Design review of a minibinder against a PH-interacting protein-like target

The target, a PH-interacting protein-like sequence from Percomorphaceae that may be one domain of the protein: MASDSTHIAQLTSELYFLIARFLEAGPCQKAAETLIREVEEKELLPIRLDWTGQEHPGTYENLVKLYRHISPDHLLQVCSRVCPLLESEVPASVPGLSSLLGAGRQNLLRSSKSEHM

The starting design, a 64-residue minibinder: SLNSPWLILEYYDLIKEKWETFVVPNTKEKLKEIFRKYRNGYYLIKDEKGKLVATALPEELEEV

Co-folded model of the target and the binder:
Amino acid sequence: MASDSTHIAQLTSELYFLIARFLEAGPCQKAAETLIREVEEKELLPIRLDWTGQEHPGTYENLVKLYRHISPDHLLQVCSRVCPLLESEVPASVPGLSSLLGAGRQNLLRSSKSEHM
Amino acid sequence: SLNSPWLILEYYDLIKEKWETFVVPNTKEKLKEIFRKYRNGYYLIKDEKGKLVATALPEELEEV
């Protein structure tokens, strides 16, 4: 029960890191720089625990080093994998929609063809 | 957490650009032994179930 709120807080901090990583690798460089500064000022990035047990505020530079095995577009890859799951939660048999913005609308247009037991 | 009986150390050597993996008892003495030998990179420190529980940056190894 208490672990659910801790889990969400951890995911939120990880999400801020992945958003910053995505923006820095993309064309919106001024937005990336502004975001990185703000998340560090507000301590929104994951806390880093060192080998002695001491906690350090997460800095963008250190997190990039520690997670260099994660590509800059990792958030895009997660979104890409989510699209099929969203399609499978919809009872319509619409094939292959790979759009985060379009899945719900396409299903609404075809809902009259779906029958339940 | 760091209370696991043994740890998985995933070390990235920044000079060699290669990963090394060590499975060691969870004691500070054994951790220091590894850190003294492999000082050109950073560590991901995982518990026996593979959960990341700690990290070490190269600058933190200078005092070992």

The site spans target strand residues R48, L49, D50, G53 and H56, loop residues W51, T52, Y67, R68 and H69, and helical residues N62, K65 and L66. The binder's fourth strand pairs with the target backbone at L49 and W51, while its first helix rests against W51 and its third strand covers K65 and L66.

All structures and effects here come from computation, and none has been confirmed by experiment. Each mutant is compared with the baseline, the best design up to that point, and edit positions always refer to the binder.

Mutant 1 combines T to Y at position 55 with E to Y at position 60, and predicted affinity is far lower. In the baseline, binder T55 makes the strand pairing and hydrogen-bonds to target R48, while binder E60 forms a salt bridge with that arginine. The mutant cannot be placed reliably. Crowding at the paired strand or loss of the charge could each be responsible.

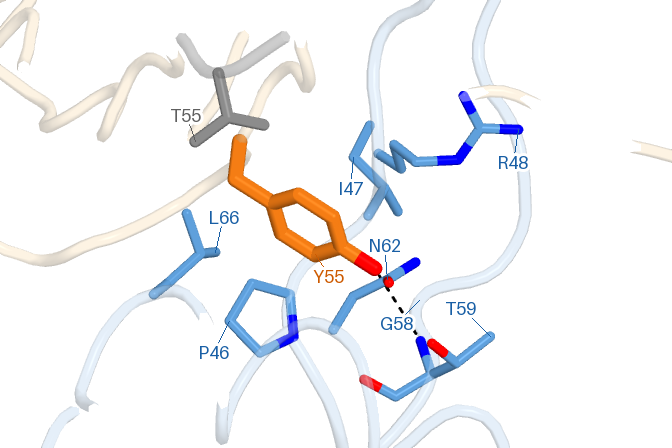
T to Y at position 55 near target R48, N62 and L66, with the old side chain gray, the new one orange and target residues blue. These views use one predicted model apiece and draw its polar contacts as dashes; the discussion ignores those that don't recur across predictions.

Mutant 2, with F to Y at position 35 and A to R at position 56, also has much lower predicted affinity. Both original residues, on the first helix and fourth strand respectively, lie against target W51. No dependable complex emerges, perhaps because a hydroxyl or a long charged chain fits poorly beside the indole ring.

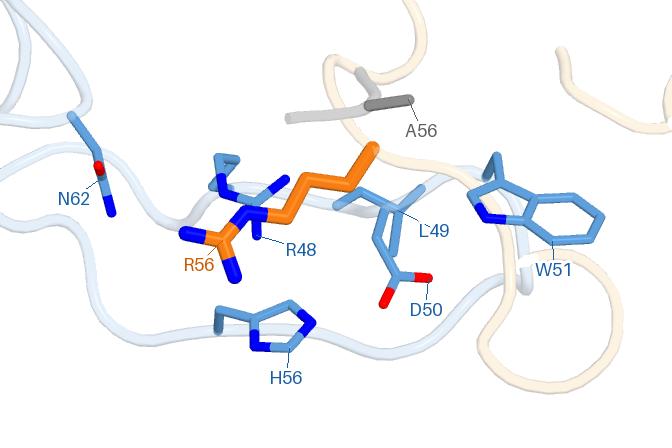
A to R at position 56, overlaid on the earlier pose, near target R48, D50 and W51.

Mutant 3 carries F to D at position 35 alone, and predicted affinity falls steeply. The docking becomes uncertain. Aspartate removes a ring from the side of target W51 and puts a charge in what is probably a hydrophobic pocket.

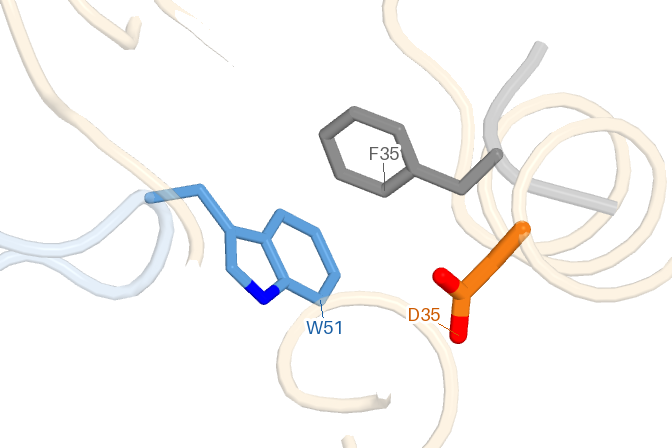
F to D at position 35 beside target W51.

Mutant 4 pairs Y to H at position 42 with A to W at position 54. Predicted affinity is higher, and this becomes the baseline. On the third strand, histidine keeps the tyrosine's hydrogen bond to the target K65 backbone and its packing on K65 and L66, but loses R68. On the fourth strand, tryptophan lies across target L49, D50 and W51, which alanine only grazed. Elsewhere, binder W19 reaches target H69, binder K28 gains packing and a backbone hydrogen bond at target W51, and binder I45 leaves that residue. The added surface at position 54 is a plausible cause, though neither edit is tested alone.

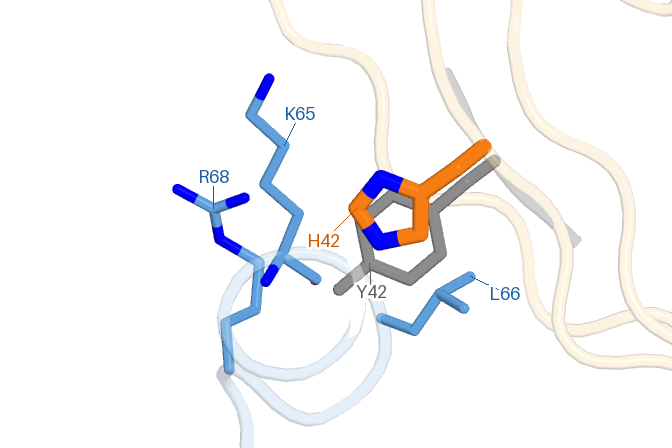
Y to H at position 42 near target K65, L66 and R68.

Mutant 5 makes L to V at position 52, which gives higher predicted affinity and is carried forward. This loop residue retreats from target Y67, and binder L44 now packs there, while binder A56 loosens its contact with target W51. The shorter side chain may let the neighboring strands settle better.

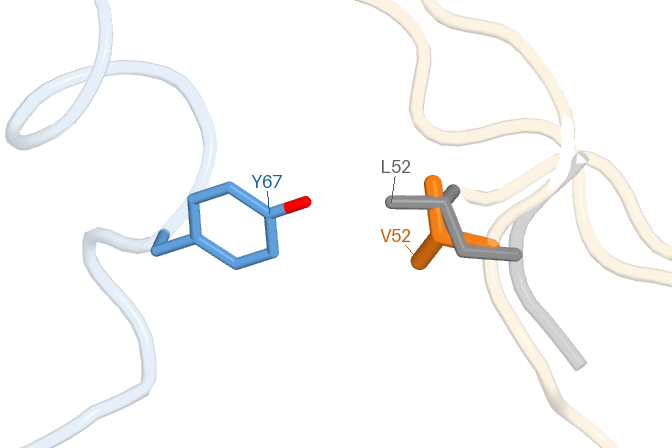
L to V at position 52 beside target Y67.

In mutant 6, Y to W at position 12 and L to E at position 14 leave predicted affinity far lower. Binder Y12, on the first strand, packs against target R68, which loop residue L14 only brushes. A glutamate might seem suited to an arginine neighbor, but the model finds no reliable arrangement, and the old contacts do not explain why.

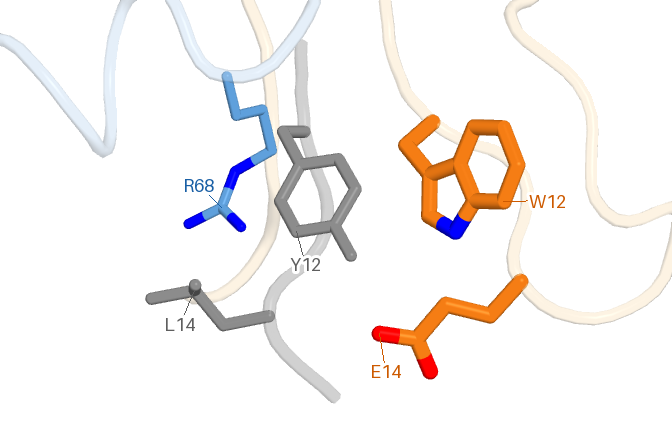
Y to W at position 12 and L to E at position 14, overlaid on the earlier pose, near target R68.

Mutant 7 joins Y to W at position 12 with E to L at position 60, and predicted affinity drops sharply. Its placement is unresolved. Leucine on the second helix cannot maintain the salt bridge to target R48, a plausible cost, although the tryptophan could also contribute.

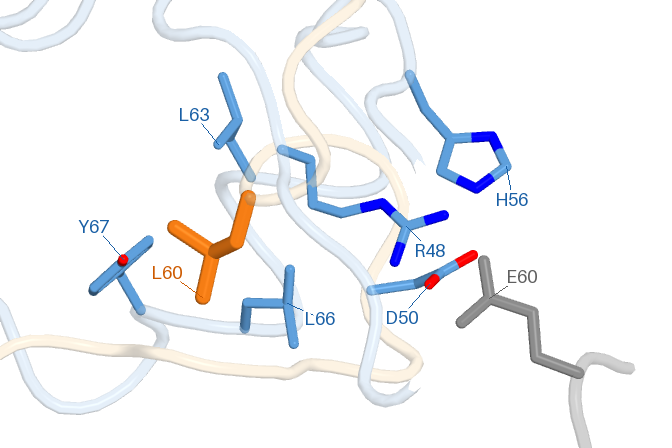
E to L at position 60, overlaid on the earlier pose, near target R48, D50 and H56.

With V to Q at position 53 and E to D at position 60, mutant 8 has essentially unchanged predicted affinity, so the baseline stays. Position 53, on the fourth strand, only skims target L49 either way. Aspartate keeps the salt bridge to target R48, remains near the like-charged D50 and adds a backbone hydrogen bond with W51. Binder H42 and I45 regain contact with target R68 and W51 respectively, while binder K28 loses its hydrogen bond. Either acid seems able to serve at position 60.

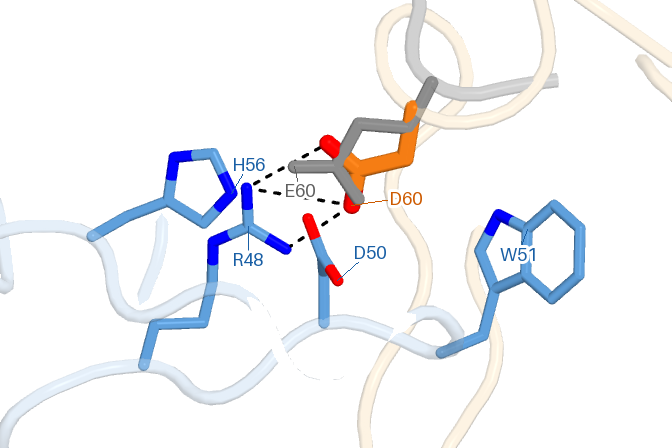
E to D at position 60 near target R48, D50, W51 and H56.

Mutant 9 has V to L at position 52 and A to G at position 56. Predicted affinity is much lower, with no trustworthy binding geometry. The leucine simply restores mutant 4, which docked, so the glycine appears to be the main problem. Alanine makes only light contact with target R48, W51 and L66, but glycine's flexibility may unsettle the pairing strand.

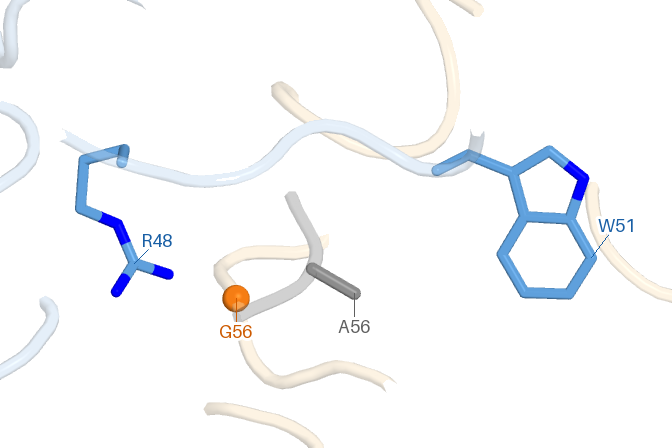
A to G at position 56 near target R48 and W51.

For mutant 10, K to F at position 28 and F to M at position 35 bring a large fall in predicted affinity. Both original residues pack on target W51 from the first helix, and the lysine also hydrogen-bonds to its backbone. The complex is no longer well defined. Losing either that bond or the ring at position 35 might explain it.

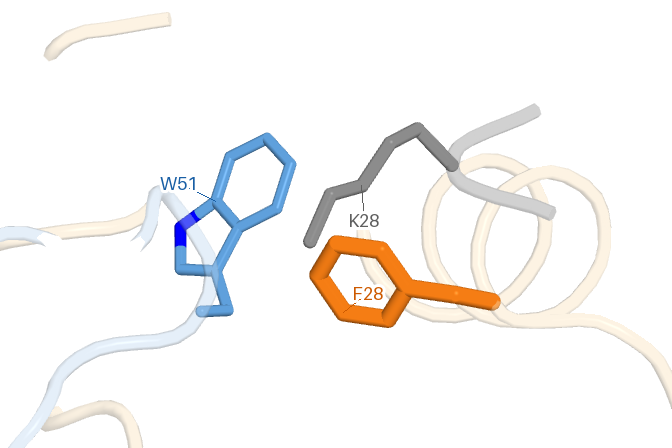
K to F at position 28, overlaid on the earlier pose, beside target W51.

Mutant 11 combines H to Y at position 42 with K to E at position 51. Predicted affinity is higher, and both edits enter the baseline. The restored tyrosine packs on target K65 and L66 just as histidine did, and binder loop position 51 has no persistent target contact before or after. The contacts therefore do not account for the gain.

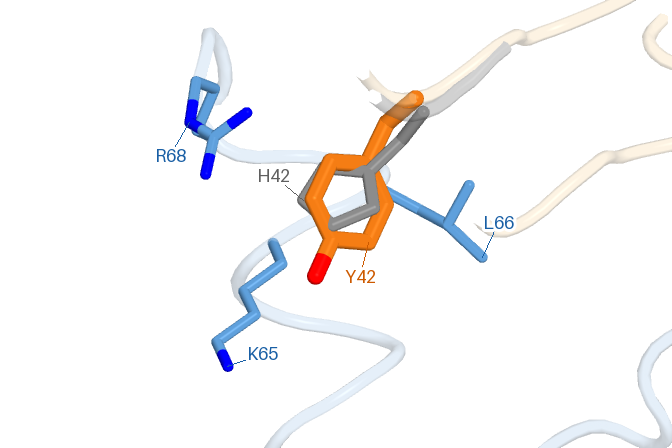
H to Y at position 42 near target K65, L66 and R68.

Mutant 12 tests Y to W at position 12 alone. Predicted affinity is about the same, and the edit is not kept. Either ring packs on target R68, as aromatics often do with arginine. This points toward the partner edits in mutants 6 and 7, though those were built on an earlier baseline.

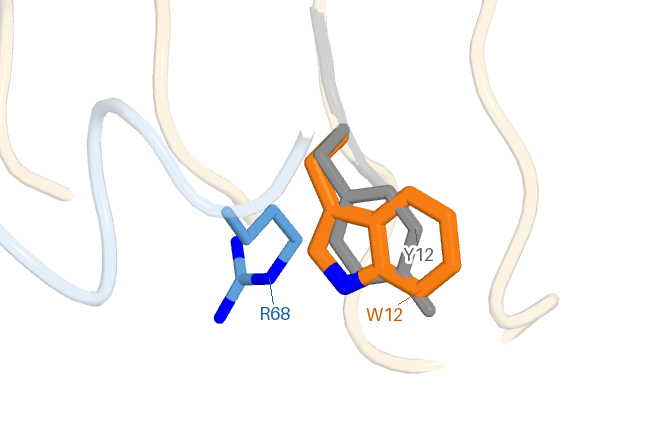
Y to W at position 12 beside target R68.

K to G at position 32 gives mutant 13 lower predicted affinity. The lysine's long chain lies against target W51, and glycine loses that contact. Glycine may also weaken the first helix.

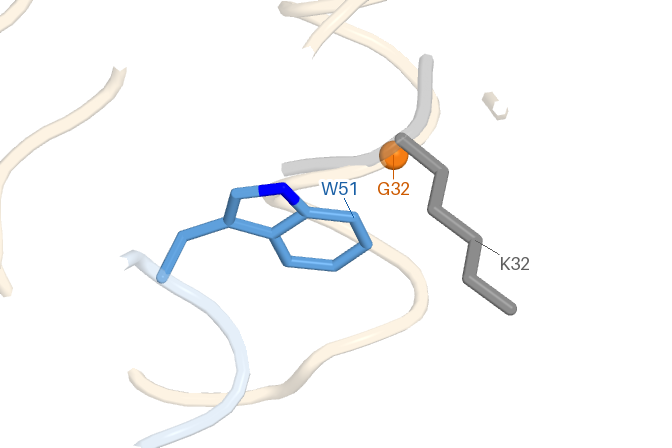
K to G at position 32 beside target W51.

Mutant 14 makes F to H at position 35, and predicted affinity is far lower. With histidine replacing the phenyl ring against target W51, the binder has no convincing placement. Aromatic character alone seems insufficient, and the position probably needs a large, nonpolar ring.

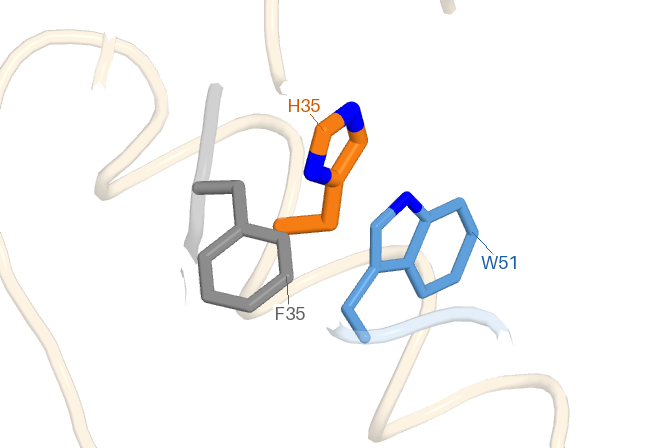
F to H at position 35 beside target W51.

Mutant 15, with F to T at position 35 and L to Q at position 57, shows much lower predicted affinity. Binder F35 covers target W51, and loop residue L57 nestles among target R48, N62 and L66. Both edits make a hydrophobic contact more polar, and either could explain the uncertain docking.

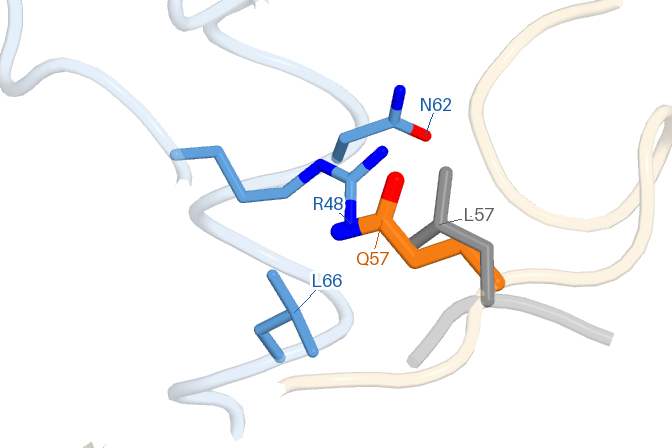
L to Q at position 57, overlaid on the earlier pose, near target R48, N62 and L66.

Mutant 16 couples Y to W at position 12 with L to M at position 31. Predicted affinity is far lower, and no reliable complex forms in the model. The tryptophan alone keeps its contact with target R68 on this same baseline, which implicates the methionine or the combination. Binder L31 has no lasting target contact, so it may instead support the first helix from within the fold.

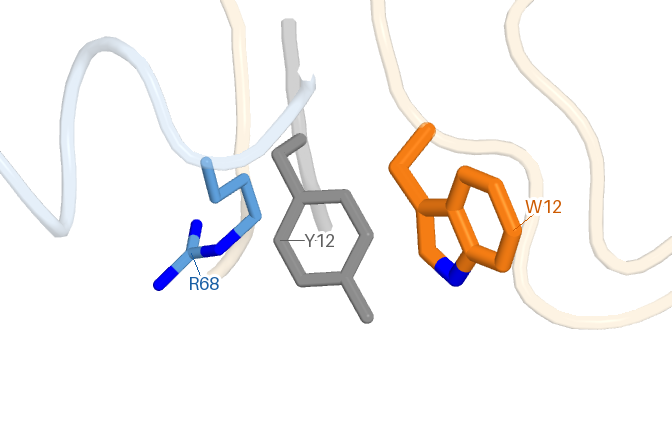
Y to W at position 12, overlaid on the earlier pose, beside target R68.

The best design overall is mutant 11, with a confidently modelled interface and far higher predicted affinity than the start. Its net edits are K to E at position 51, L to V at position 52 and A to W at position 54.

Its sequence: SLNSPWLILEYYDLIKEKWETFVVPNTKEKLKEIFRKYRNGYYLIKDEKGEVVWTALPEELEEV

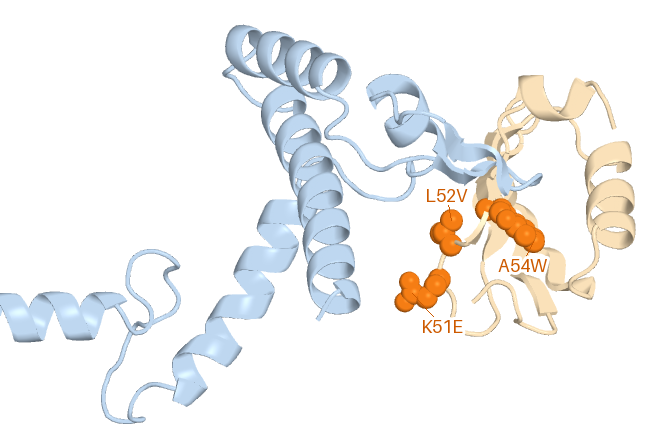
The final complex, with the target pale blue, the binder pale orange and side chains that differ from the start as orange spheres.

The predictions favor a binder that surrounds target W51, using phenylalanine at position 35, lysines at 28 and 32, tryptophan at 54 and valine at 64. They favor keeping binder T55 paired with the target backbone and an acid at position 60 facing target R48. Binder Y42, L44 and L57 supply aromatic and aliphatic cover for target L66 and its neighbors, while tyrosine or tryptophan at position 12 and tryptophan at 19 meet target R68. Valine is preferred to leucine at position 52.

The clearest things to avoid are replacing binder F35, since every mutant that does so has far lower predicted affinity, and putting glycine at position 32 or 56. Paired edits also advise caution over bulk at 55 or 56, a neutral residue at 60, polarity at 57, and changes to binder L14 or L31.